Side-chain swaps in a minibinder against an Hpt domain

The surface covered by the binder lay mostly on helices of an Hpt domain-containing protein from Fundidesulfovibrio, where leucine and phenylalanine side chains sat among polar and acidic ones. All structures and binding outcomes described here were computed, and none was measured.

Target sequence: MDINRVPQALRPLLPEFVASGRETLARVREAVAAGEWEAARKAAHALKGSCQLFQLRELGEAARLAEEALLRGEGAREELREFEELLEAVASGK

Starting binder sequence: MKKKEELLELLAEFILVVVKVLGDPEEVKKTREYYDKLQEDNSEEYLEEIFKIAVKVILKKAKDDSFLQKILRRLFRLREEFAEAS

Helices 1 and 4 of the 86-residue binder faced this surface. Each mutant was made from, and compared with, the best design so far, called the template.

The first mutant was L10H+F14L+K70N+R74W. Binder L10 had touched target Q8, F14 had covered A9 and L10, and K70 had lain against E16, while R74 met L13 and hydrogen-bonded to the A9 backbone. Carrying these swaps, the binder formed a far weaker predicted interaction than the template. It could not be placed reliably on the target, and no single swap could be blamed.

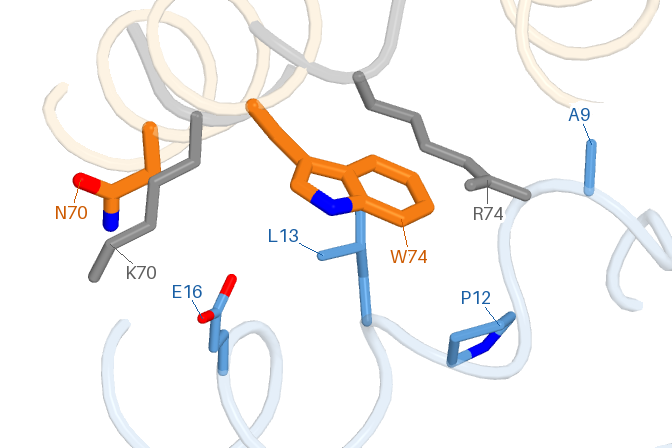
R74W and K70N near target A9, P12, L13 and E16, with old side chains gray, new ones orange and target residues blue. Only one of the repeated predictions is pictured each time, with dashes for its possible hydrogen bonds; the text counts only contacts that most of the models share.

I71V shortened a helix 4 residue that had only grazed target L10, L13, L53 and F54. In the modelled complex, this mutant bound more favorably and became the template. V71 settled against target L10, suggesting that the smaller side chain fitted this hydrophobic patch more easily.

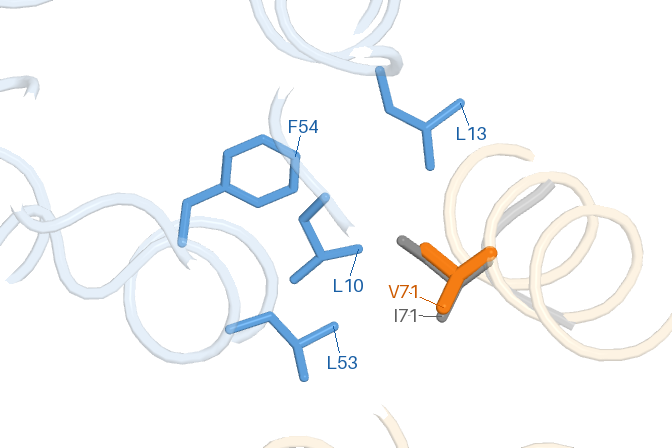
I71V beside target L10, L13, L53 and F54.

K2Y+F14A changed a loop lysine without a lasting contact and the phenylalanine over target A9 and L10. With both in place, the binder was predicted to outbind the template, and the pair was kept. Y2 hydrogen-bonded to target Q8, A14 only brushed A9, and V71 gained contact with L13. Either the new bond or the reduced bulk could have helped.

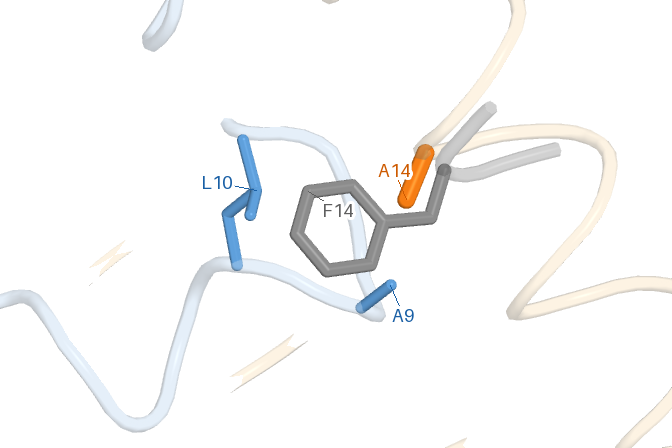
F14A beside target A9 and L10.

F67G removed a helix 4 ring that had rested on target E16, F17, S20, S50 and F54. Following this swap, predicted binding was greatly reduced. No dependable bound arrangement emerged, probably because glycine left the patch uncovered and may also have loosened the helix.

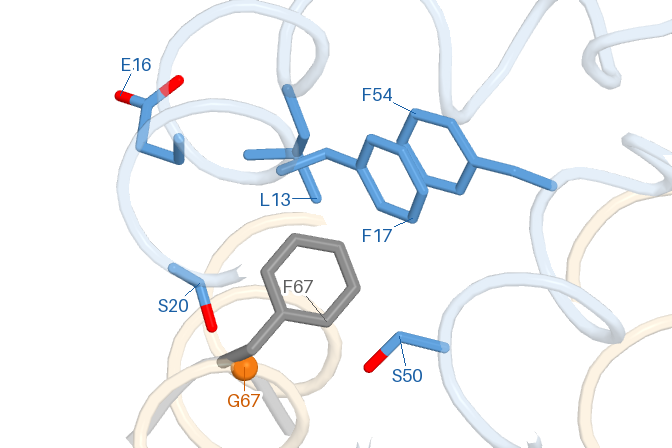
F67G laid onto the template's pose, with target L13, E16, F17, S20, S50 and F54.

V17A+S43K altered a helix 1 valine touching target P7 and L53, and a loop serine outside the interface. In this binder, the pair reduced predicted binding. A17 scarcely reached either partner and binder V21 lost L53, although E13 gained P7, and V18 and V71 gained L53. These gains apparently did not offset the losses on this template.

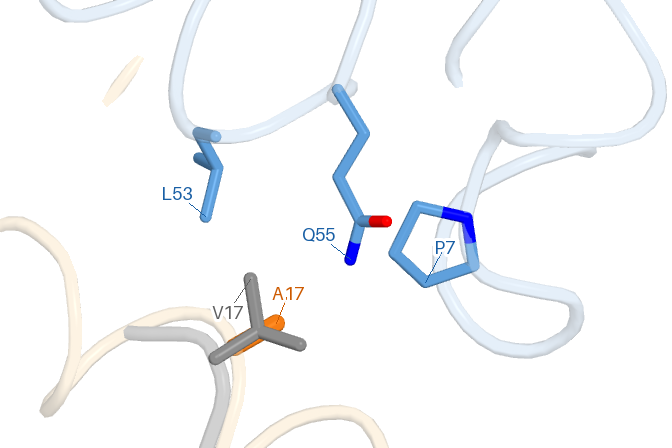
V17A beside target P7, L53 and Q55.

L10I+V21H replaced helix 1 residues that had lain against target Q8 and A9, and Q52 and L53, respectively. Next to the template, the mutant was predicted to bind far worse. I10 retained only Q8, and H21 hydrogen-bonded to the Q52 backbone but left L53. Binder V18 gained L53 and L78 gained A9, yet the original nonpolar contacts may have been worth more.

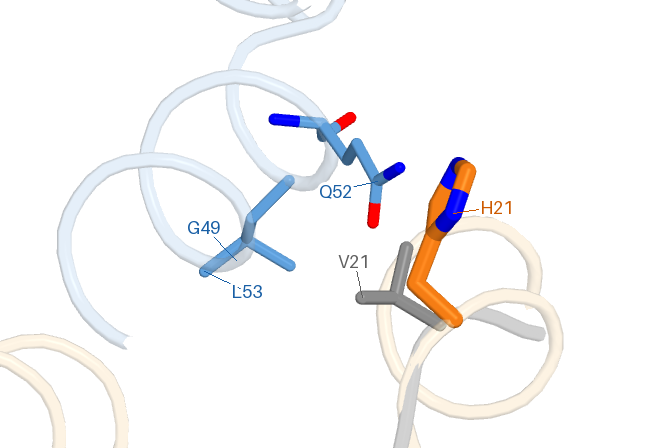
V21H beside target G49, Q52 and L53.

K3T changed a loop residue that had no regular partner on the target. Carrying it, the binder formed a predicted interaction that matched the template's, and the swap was not kept. T3 likewise stayed out of the interface.

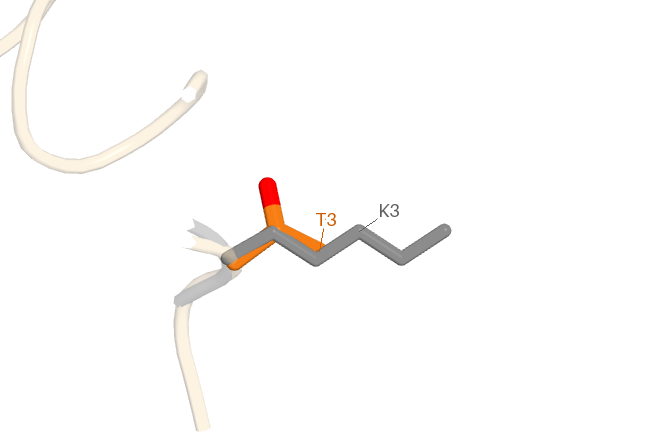
K3T, with no target residue near enough to draw.

V28I enlarged a helix 2 residue outside the contact surface. In the computed complex, the mutant bound about as favorably as the template, which was retained. The added methyl group found nothing on the target to touch.

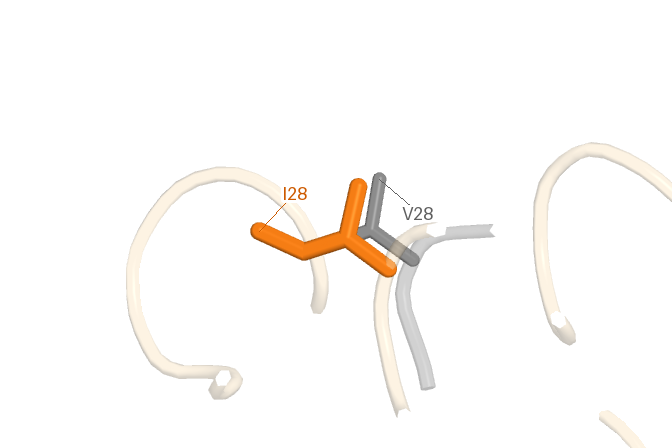
V28I, with no target residue within drawing range.

F67I+V71E replaced the ring over the target's F17 and F54 patch and the valine against target L13. With these in place, the binder was predicted to fall far short of the template. Its position on the target became uncertain. A carboxylate among hydrophobic residues was a plausible cause, although the branched isoleucine could also have fitted poorly.

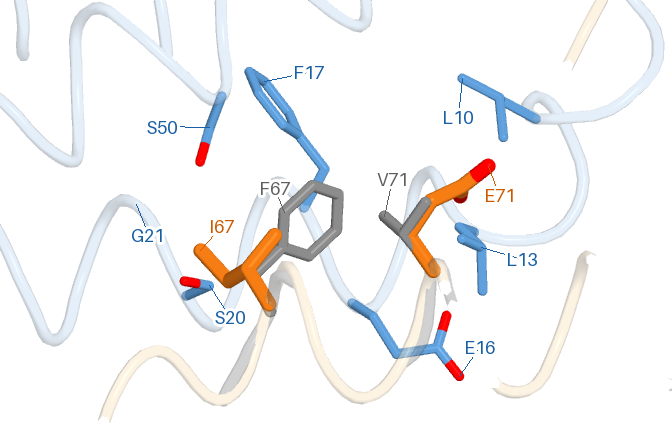
F67I+V71E laid onto the template's pose, near target L10, L13, E16, F17 and S20.

L68W enlarged a helix 4 residue that had only skimmed target L53. Following the swap, predicted binding was enhanced, and W68 was carried forward. The indole lay against L53, as binder F67 and V71 now did too, while V21 gained target G49 and V17 lost P7. The broad ring probably completed a hydrophobic enclosure around L53.

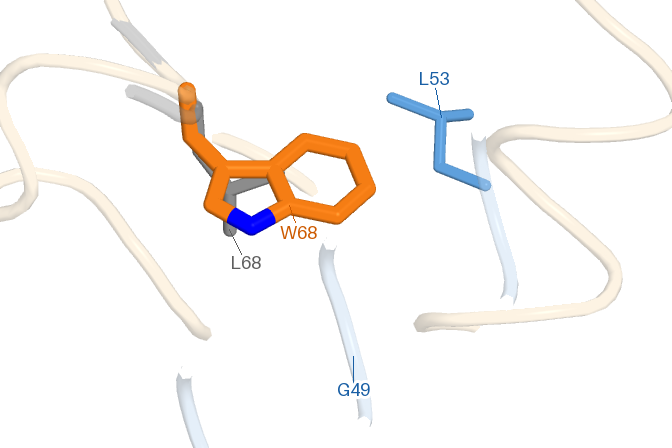
L68W beside target G49 and L53.

S66R lengthened a helix 4 residue with no persistent target contact. In this binder, it did not appreciably alter predicted binding and was not adopted. The arginine found no stable partner either.

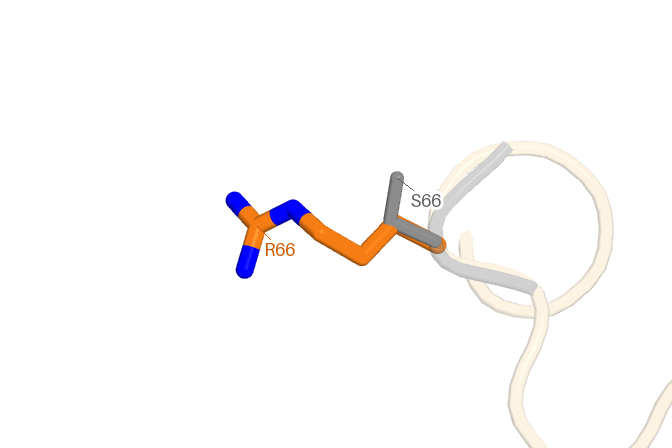
S66R, with no target residue close enough to show.

F67M exchanged the ring touching target E16, F17, S20, S50, L53 and F54 for a flexible chain. Next to the template, the mutant was predicted to bind worse. M67 gained L13 but gave up S50 and L53, while binder V71 lost L13 and R74 lost P12. Methionine's shape or flexibility may have suited the site less well.

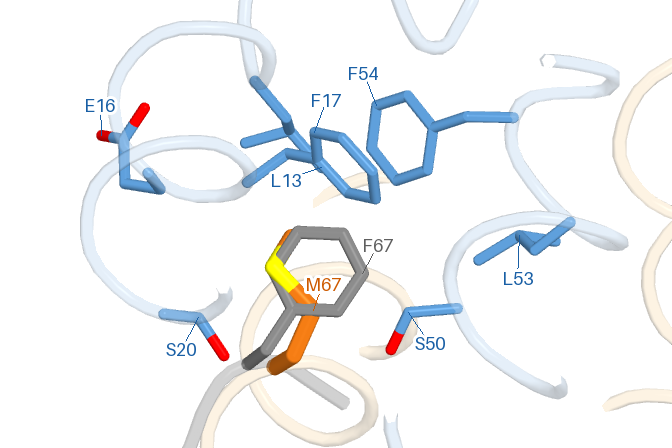
F67M among target L13, E16, F17, S20, S50, L53 and F54.

V17A+S66R+F67L+R77E changed the valine against target L53, the same ring at position 67, and two helix 4 residues without lasting contacts. Carrying all four, the binder formed a stronger predicted interaction and became the template. R66 made a salt bridge with target E23, and L67 held E16, F17, S20 and F54. A17 made only glancing contacts and E77 no steady ones. Elsewhere, binder E13 gained P7, while V71 lost L13 and R74 lost P12. Since S66R alone had been neutral, the salt bridge may have depended on the accompanying swaps, and none could be credited separately.

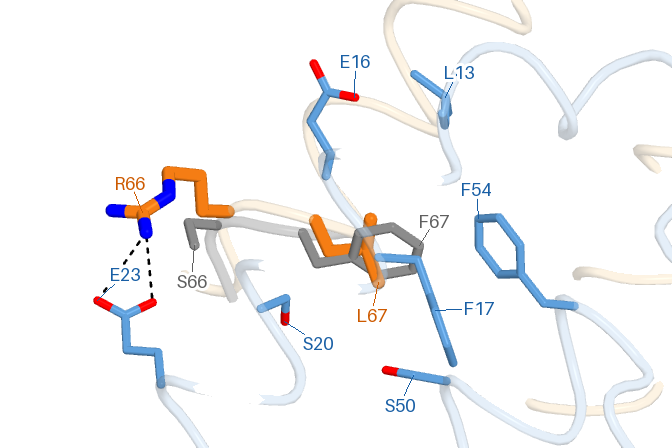
F67L and S66R near target E16, F17, S20, E23 and F54.

N42G+L59E altered a loop and helix 3 at positions outside the interface. In the modelled complex, the mutant bound about as favorably as the template, which stayed unchanged. Neither new residue engaged the target, and binder V71 regained L13 without evident benefit.

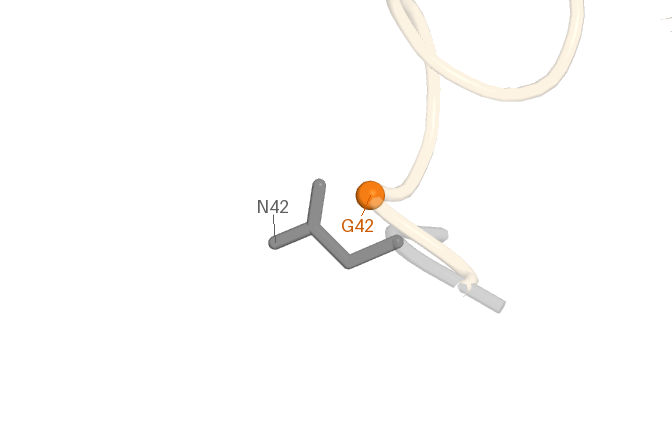
N42G, with no target residue near enough to draw.

Y2S+V18W+R66L+K70V replaced the binder's partners for target Q8, E23 and E16, along with V18, which had lightly touched L53. With these in place, the binder was predicted to underperform the template by a wide margin. No trustworthy complex was obtained. Lost polar contacts and crowding by tryptophan were both possible causes.

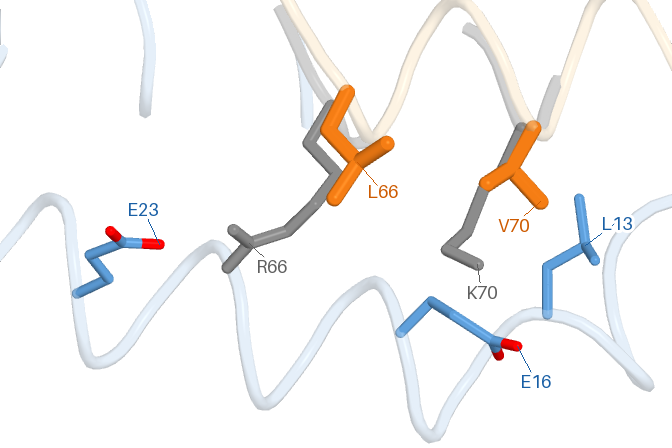
K70V and R66L near target L13, E16 and E23.

A14V+R66E+L67K+K70Q changed the alanine near target A9, the arginine paired with E23, the leucine over F17 and F54, and the lysine along E16. Following these swaps, predicted binding was sharply reduced. The binder had no well-defined placement, perhaps because E66 repelled target E23 or because K67 brought charge into a hydrophobic site.

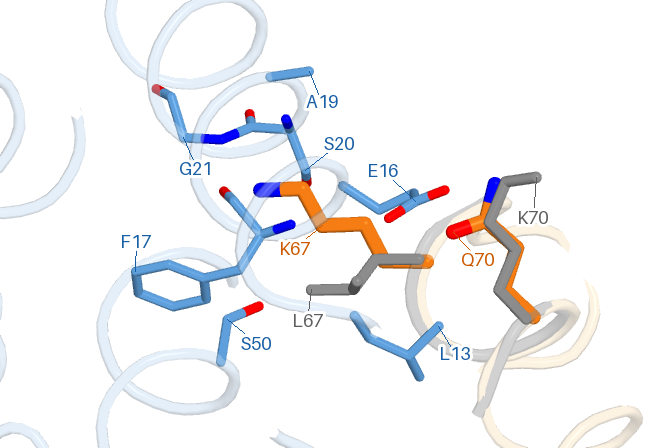
L67K and K70Q laid onto the template's pose, near target L13, E16, F17 and S20.

V18F+V21I enlarged two helix 1 valines, the first just reaching target L53 and the second resting on G49, Q52 and L53. In this binder, the pair greatly reduced predicted binding. F18 met target L10 and L53, but I21 lost G49, and both the hydrogen bond from Y2 to Q8 and the salt bridge from R66 to E23 disappeared. The extra bulk probably shifted the binder, gaining nonpolar contacts at the expense of distant polar ones.

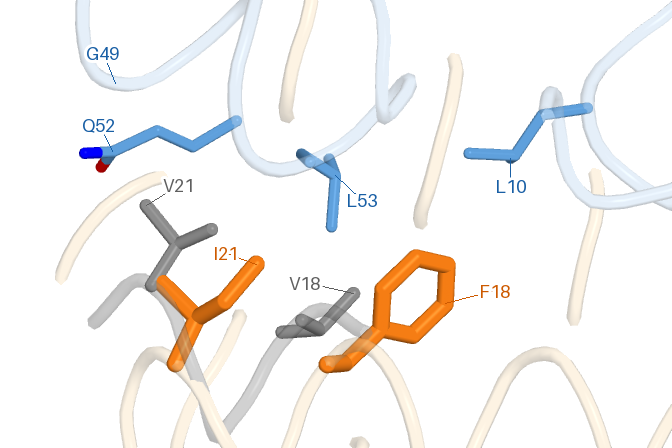
V21I and V18F beside target L10, G49, Q52 and L53.

A17V+T31V+R32E+W68F changed the alanine bordering target P7, L53 and Q55, two helix 2 residues outside the interface, and the tryptophan on L53. Next to the template, the mutant was predicted to bind worse. V17 and F68 both touched L53, while binder E13 lost P7 and V71 gained L13. These contacts did not clearly explain the decline.

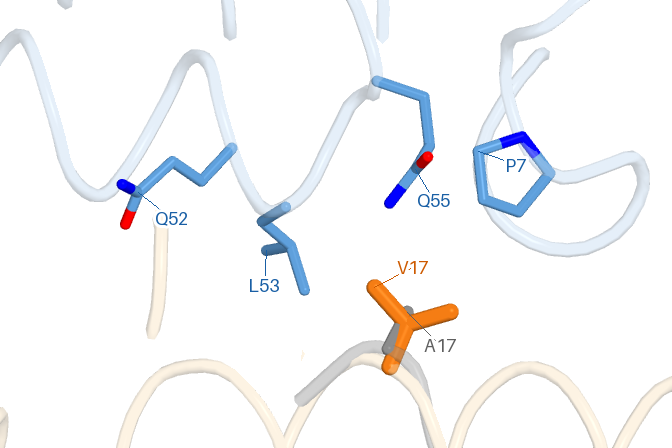
A17V beside target P7, Q52, L53 and Q55.

W68T put a small polar residue in place of the indole against target L53. Carrying it, the binder formed a weaker predicted interaction than the template. T68 made no lasting contact, binder V21 lost G49, and the R66 salt bridge broke, although V71 gained target L10, L13 and F54. The tryptophan therefore seemed to help set the binder's overall position.

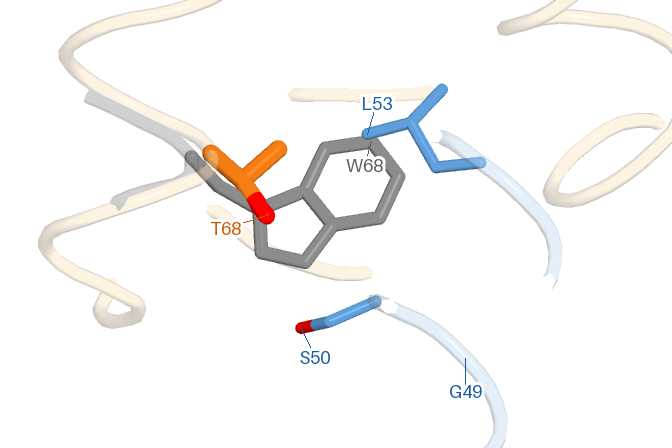
W68T beside target G49, S50 and L53.

The best design overall carried K2Y+F14A+V17A+S66R+F67L+L68W+I71V+R77E. It had a confidently modelled interface and was predicted to bind far better than the starting binder.

Final binder sequence: MYKKEELLELLAEAILAVVKVLGDPEEVKKTREYYDKLQEDNSEEYLEEIFKIAVKVILKKAKDDRLWQKVLRRLFELREEFAEAS

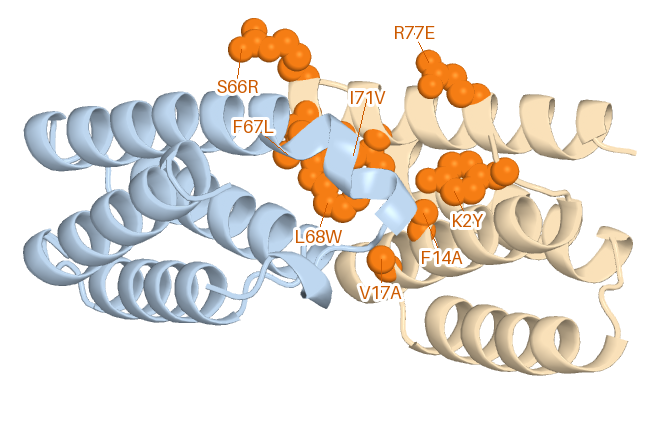
The whole final complex, with the target pale blue, the binder pale orange and side chains that differ from the start as orange spheres.

Taken together, the predictions favored a hydrophobic center on binder helix 4. This meant phenylalanine or, with its accompanying swaps, leucine at position 67 over target F17 and F54, tryptophan at 68 against L53, and a compact valine at 71. On helix 1, the best design kept L10 against target Q8 and A9, E13 against P7, and V21 against G49, Q52 and L53. It had alanines at 14 and 17, though neither was tested alone. Around this center, binder Y2 hydrogen-bonded to target Q8, R66 paired with E23, K70 lay along E16, and R74 bonded to the A9 backbone.

The predictions disfavored glycine or methionine at binder position 67 and threonine at 68. On the less direct evidence of combined swaps, they also disfavored charge at 67 or 71 and larger side chains at 18 and 21. Mutants confined to residues that did not contact the target made little predicted difference.